Student: What chemical problem does this site on the CopC domain-containing protein from Alphaproteobacteria pose?

Tutor: Its strands and loops mix greasy side chains with charged groups and exposed backbone. A binder has to cover the nonpolar patches without leaving polar groups short of partners.

Student: The target sequence is: MSLINSPFDLRIPAAALLLSLGLVSPAFAQANLVSATPAVNGMAMPAPTELRLKFSEGIELKFTKVKVTGPGKKAIETGPAKLDPSDNTLLIVPLTAPLPDGIYTVDWQAVSIDGHKTKGSYGFDSMQ

The starting design, a minibinder with two helices, is: QLLFLEELKETMERIMKKMRKLMAAIKKRIKEIEEELEEEEEEEEELEEEEENLEERLERIENMYREMEFYYKMLFNQ

Tutor: Every structure and outcome we discuss is a computed prediction, and none is an experimental measurement. Each trial is compared with the working design, the best one so far.

Student: The first trial is Leu22Gly. The binder's Leu22, in helix 1, rests against the target's Gly102, Asp125 and Met127. Is the edit an upgrade?

Tutor: No, a predicted downgrade, so leucine stays. The variant has no reliable placement on the target. Glycine probably leaves that surface uncovered and may also loosen the helix.

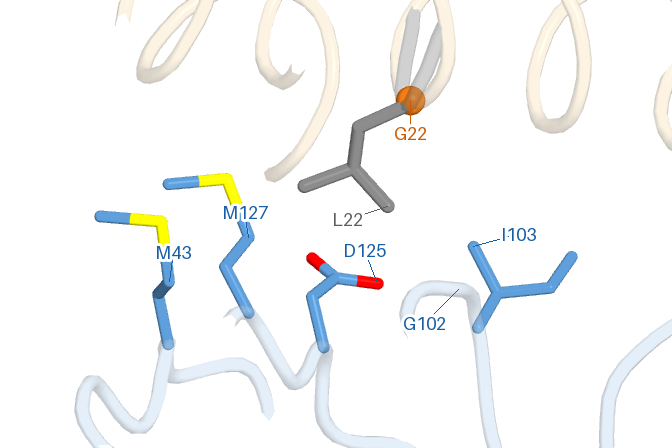
Leu22Gly laid onto the earlier pose near the target's Gly102, Asp125 and Met127, with the old side chain gray, the new one orange and target residues blue. In every panel, a dashed line is a polar contact in that particular model; only those that persist from model to model count as bonds in the text.

Student: Next come Lys18Ala and Leu22Asn. Besides those leucine contacts, the binder's Lys18 forms a salt bridge with the target's Asp101 and leans on Met127. Does the pair hurt or help?

Tutor: It hurts predicted binding and is dropped. The binding position becomes uncertain. Losing a charge pair and making a greasy contact polar could each matter, but their effects cannot be separated.

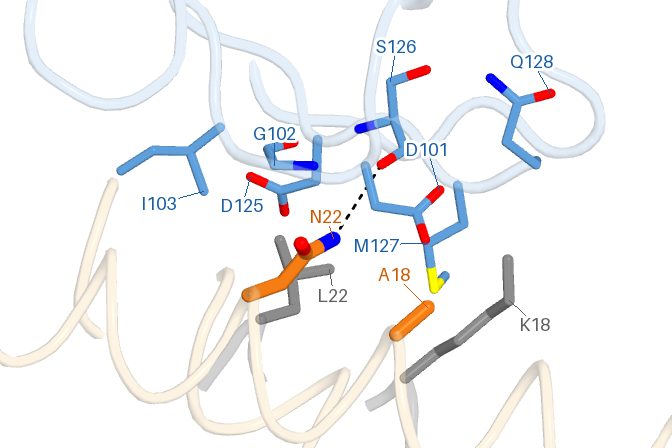
Leu22Asn and Lys18Ala near the target's Asp101, Gly102, Asp125 and Met127.

Student: Glu46, in the binder's helix 2, has no lasting target contact. Would binding be better or worse after Glu46Val?

Tutor: Neither, it is predicted to be similar, and glutamate stays. Valine finds no partner either, which probably explains the indifference.

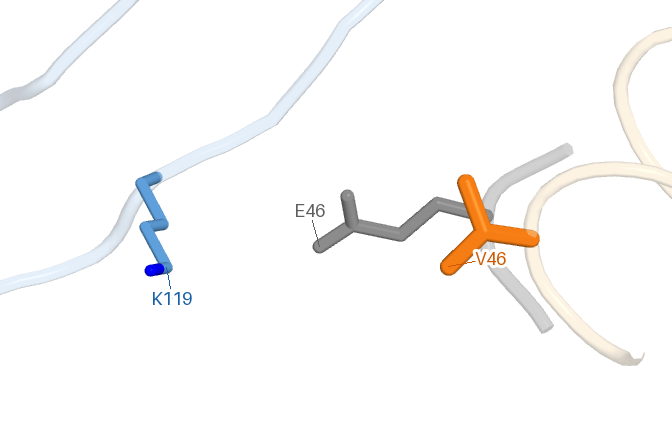
Glu46Val with the target's Lys119.

Student: Lys21Ala in helix 1 comes with Glu44Arg in helix 2. Neither original residue holds on to the target. Is that harmful or helpful?

Tutor: Helpful, the predictions suggest, and both enter the working design. The new residues also stay off the target, so contacts don't explain it. Alanine suits helices, and arginine might ease repulsion in a glutamate-rich stretch, but neither can be credited alone.

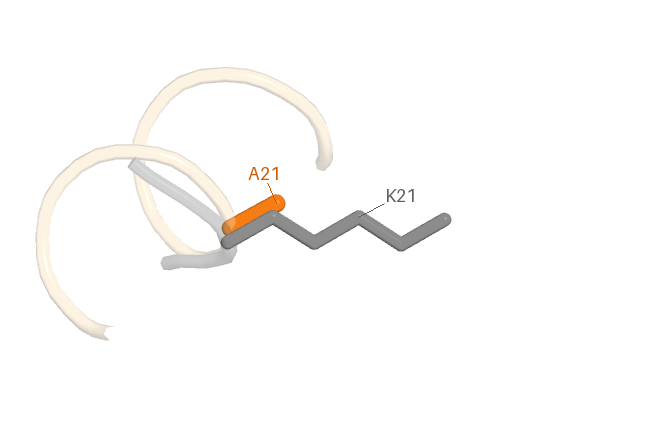
Lys21Ala, with no target residue close enough to draw.

Student: Ala25, in helix 1, just grazes the target's Ile103. Is the Ala25Leu variant a tighter or looser binder?

Tutor: Much looser, as modelled, and we keep alanine. No dependable pose emerges. Leucine suits isoleucine chemically, so I suspect there is too little room for it.

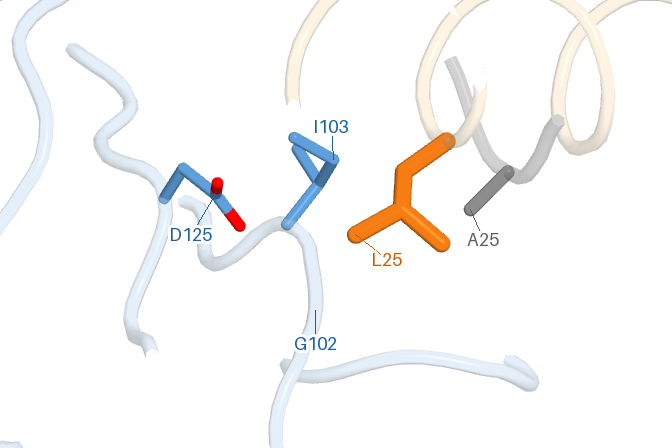
Ala25Leu near the target's Gly102, Ile103 and Asp125.

Student: Arg57, in helix 2, lies against the target's Asn41, Gly123 and Phe124. It hydrogen-bonds to the Phe124 backbone and forms a salt bridge with Asp125. Is Arg57Pro favourable or unfavourable?

Tutor: Strongly unfavourable in the prediction, so arginine remains. The variant cannot be placed with confidence. Proline offers neither the charge nor the hydrogen-bond donors, and it probably distorts the helix too.

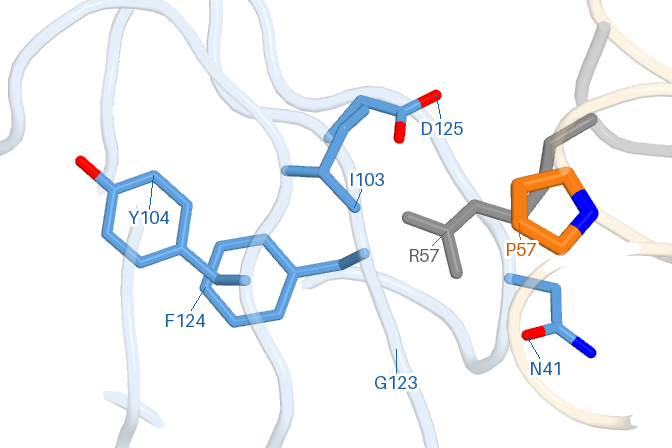
Arg57Pro near the target's Asn41, Gly123, Phe124 and Asp125.

Student: Asn53, a turn earlier in helix 2, sits against the target's Asn41. Is Asn53Gly an upgrade?

Tutor: Yes, a predicted upgrade, and it is carried forward. Glycine only brushes Asn41, while the binder's Lys18 gains close contact with the target's Asp101 and a hydrogen bond to the Gln128 backbone. Removing the side chain may let the binder settle a little differently.

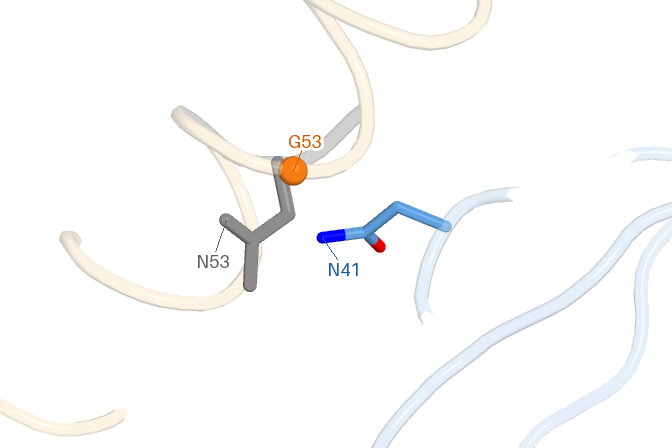
Asn53Gly beside the target's Asn41.

Student: Now Glu32Met with Arg57Tyr. Glu32, in helix 1, skims the target's Lys73, and Arg57 still bonds to Phe124 and Asp125. Do these hurt or help?

Tutor: They badly hurt predicted binding, and neither is kept. The pose is unresolved. Tyrosine cannot replace the salt bridge to Asp125, and methionine removes a negative charge near Lys73, so either could contribute.

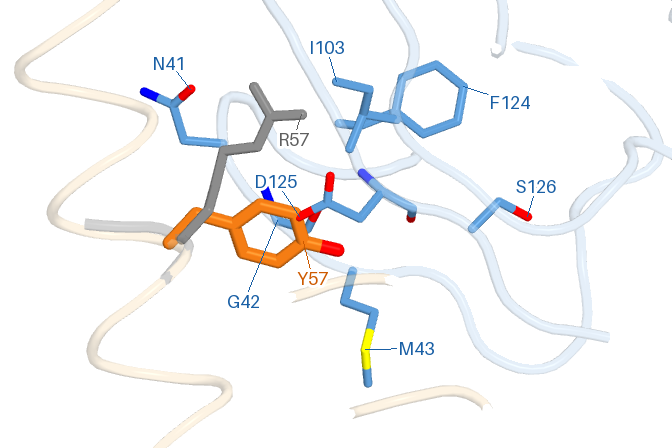
Arg57Tyr laid onto the earlier pose near the target's Asn41, Phe124 and Asp125.

Student: Ile15, in helix 1, now makes only faint contact with the target's Met45 and Met127. Would binding be better or worse after Ile15Met?

Tutor: Worse, according to the model, so isoleucine stays. Yet the methionine nestles against Met45, and the binder's Ala25 gains contact with the target's Ile103. The contacts don't explain this loss, a reminder that added contact need not improve a design.

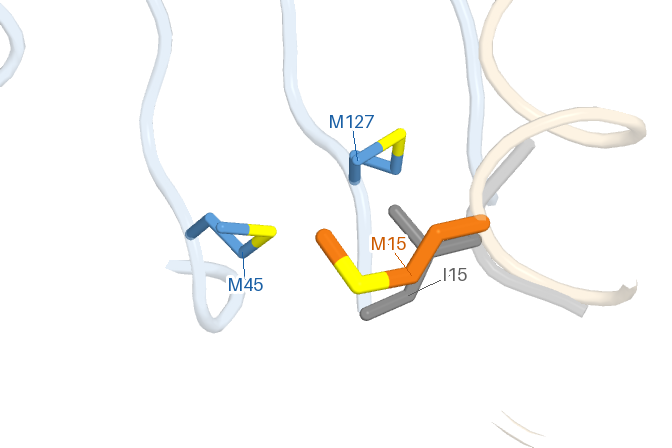
Ile15Met near the target's Met45 and Met127.

Student: What about Glu56Asp with Arg57Phe? The binder's Glu56 grazes the target's Asn41, next to the arginine that bonds to Phe124 and Asp125. Harmful or helpful?

Tutor: Very harmful, the predictions indicate, and both are discarded. No trustworthy pose is found. Aspartate may contribute, being less suited to a helix, but every variant lacking Arg57 has fared far worse. That suggests its charge and hydrogen bonding matter, and a ring is no substitute.

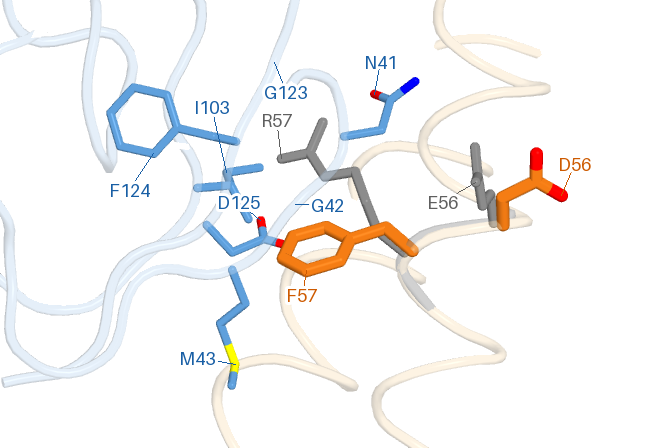
Arg57Phe and Glu56Asp laid onto the earlier pose near the target's Asn41, Gly123, Phe124 and Asp125.

Student: Glu62, in helix 2, has no persistent partner on the target. Is the Glu62Gln variant tighter or looser?

Tutor: Tighter, by prediction, and it becomes the working design. Glutamine makes no steady contact either, so the interface offers no explanation. Removing a charge from this acidic binder might help indirectly.

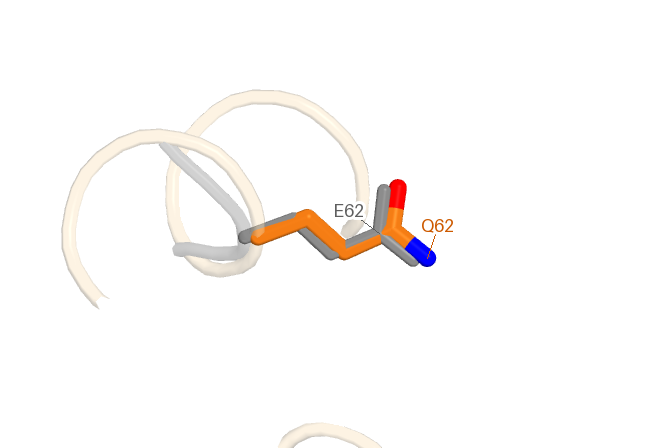
Glu62Gln, with no target residue within drawing range.

Student: Glu56 still lightly touches the target's Asn41. Is Glu56Arg favourable or unfavourable?

Tutor: Neither, it looks neutral in the model, and glutamate stays. Arginine touches Asn41 just as lightly. Charge seems to matter little at this marginal contact.

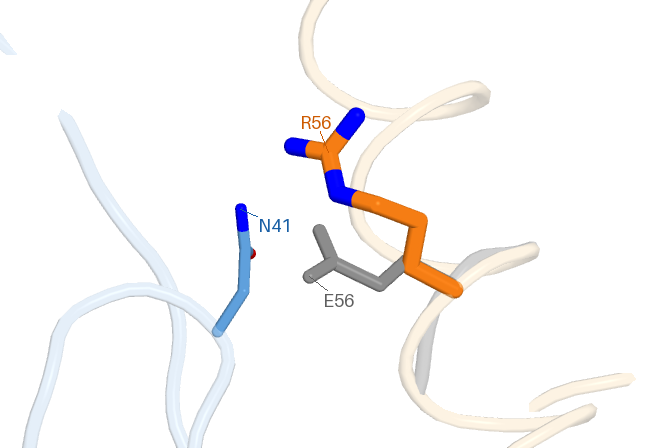
Glu56Arg beside the target's Asn41.

Student: Met64, in helix 2, lies against the target's Met43. Is Met64Arg an upgrade?

Tutor: No, a large predicted downgrade, and it is set aside. Arginine hardly reaches Met43, and the binder's Met19 loses its contact with the target's Met127. A charged group probably suits this greasy patch poorly, and the disturbance seems to spread to helix 1.

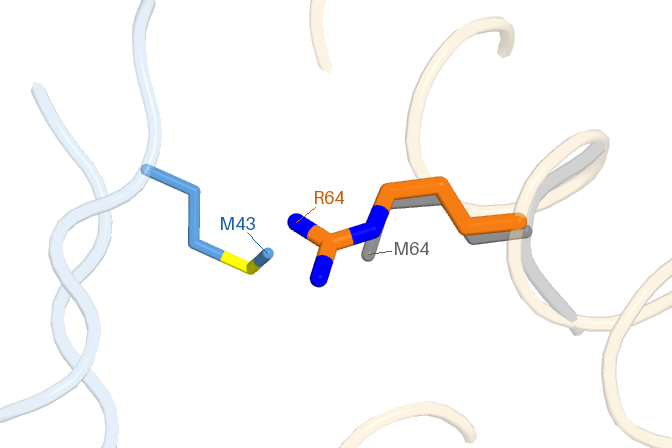
Met64Arg beside the target's Met43.

Student: Next are Leu22Arg and Gly53Glu. Leu22 covers the target's Gly102, Asp125 and Met127, while Gly53 brushes Asn41. Do they hurt or help?

Tutor: They hurt predicted binding severely, so the working design stands. The binder has no well-defined placement. Arginine might be too long and polar for the leucine's spot, even with Asp125 nearby, and glutamate might crowd Asn41. This trial cannot apportion the effect.

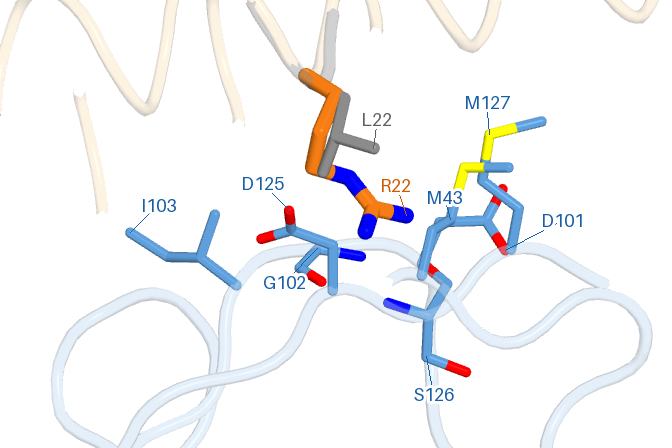
Leu22Arg laid onto the earlier pose near the target's Asp101, Gly102, Asp125 and Met127.

Student: Ala25 is still just within reach of the target's Ile103. Would binding be better or worse after Ala25Met?

Tutor: Far worse, as computed, and alanine remains. Again the pose is uncertain. Flexible methionine fares as poorly as branched leucine, which points to size as the problem.

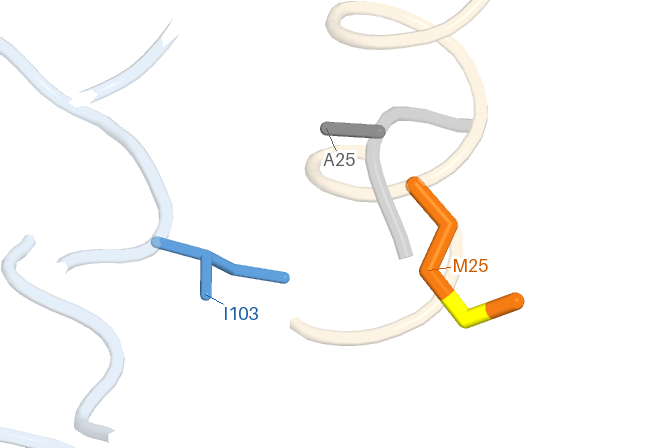
Ala25Met beside the target's Ile103.

Student: Now Met19Leu with Glu56Ile. Met19, in helix 1, rests on the target's Met127, and Glu56 skims Asn41. Harmful or helpful?

Tutor: Helpful, going by the predictions, and both are adopted. Leucine keeps the Met127 contact, isoleucine still only skims Asn41, and the binder's Ala25 closes on the target's Ile103. Leucine may give a less floppy nonpolar contact, but neither edit is tested alone.

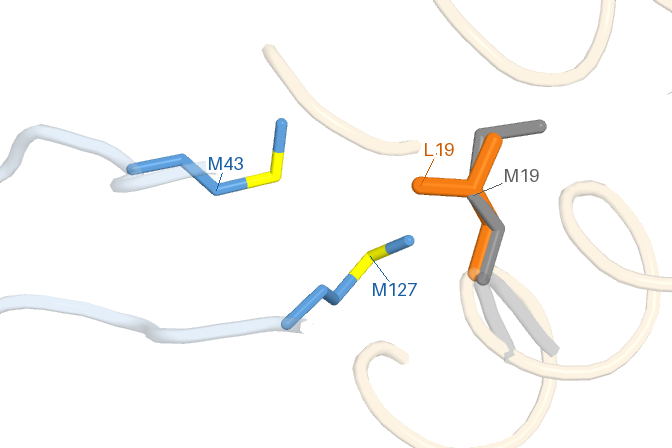
Met19Leu near the target's Met43 and Met127.

Student: The binder's Glu41, in the loop between its helices, has no regular contact with the target. Is the Glu41Pro variant tighter or looser?

Tutor: Tighter in the model, and proline joins the working design. It doesn't engage the target either, so contacts give no reason. Proline restricts the backbone and may steady the turn.

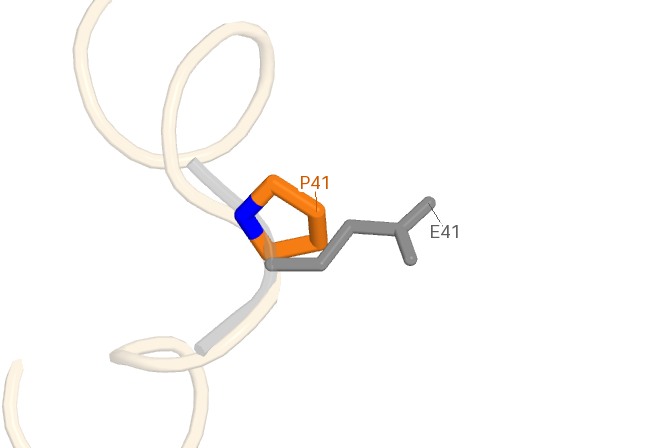
Glu41Pro, with no target residue near enough to show.

Student: Glu69Gln and Lys73Arg both change the binder's helix 2, where neither residue has a stable target contact. Favourable or unfavourable?

Tutor: Neither, the pair is predicted to be neutral and is not kept. Both replacements are mild and make no steady contact, which probably accounts for it.

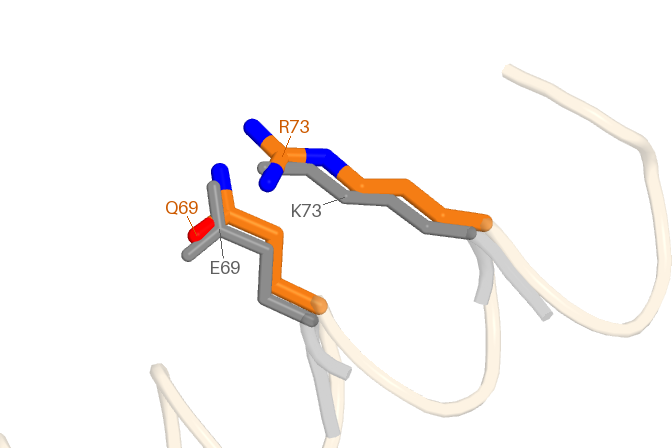
Glu69Gln and Lys73Arg, with no target residue close enough to draw.

Student: Leu22 still sits on the target's Gly102, Asp125 and Met127. Is Leu22Ala an upgrade?

Tutor: No, a large predicted downgrade, and leucine stays. The variant lacks a convincing pose. Alanine is good at forming helices, so the likely loss is leucine's nonpolar bulk, which also fits the glycine result.

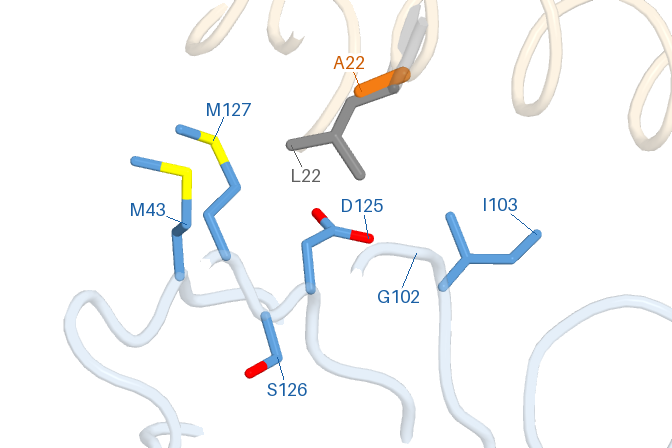
Leu22Ala laid onto the earlier pose near the target's Gly102, Asp125 and Met127.

Student: Which design comes out best overall?

Tutor: The one carrying Met19Leu, Lys21Ala, Glu41Pro, Glu44Arg, Asn53Gly, Glu56Ile and Glu62Gln. It is predicted to bind far better than the start, with a confidently modelled interface. Its sequence is: QLLFLEELKETMERIMKKLRALMAAIKKRIKEIEEELEEEPEEREELEEEEEGLEIRLERIQNMYREMEFYYKMLFNQ

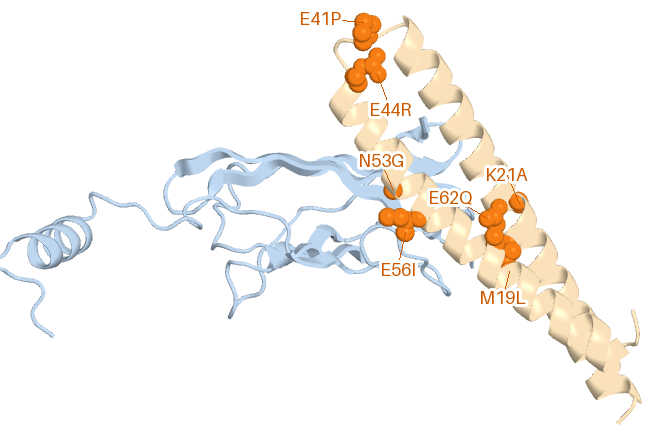
The whole final complex, with the target pale blue, the binder pale orange and side chains that differ from the start as orange spheres.

Student: So what does this target want from a binder?

Tutor: The predictions favor leucine at binder position 22, covering the target's Gly102, Asp125 and Met127, and arginine at 57, bonding to Asp125 and the Phe124 backbone. They favor nonpolar residues against the target's methionines, with Met64 on Met43 and Leu19 on Met127. Position 25 should stay small beside the target's Ile103, which the binder's Ile26 also contacts.

In the final model, the binder's Lys18 and Glu32 form salt bridges with the target's Asp101 and Lys73, and its Arg60 hydrogen-bonds to the Asn41 backbone, though none is tested alone. The binder's Arg29 sits near the like-charged Lys73 of the target, an untested weak spot.

The predicted gains come from keeping that core while trimming position 53 to glycine and adjusting the binder's periphery and loop. The predictions argue against shrinking Leu22 or making it polar, replacing Arg57, enlarging Ala25, putting arginine at 64 or swapping Ile15 for methionine.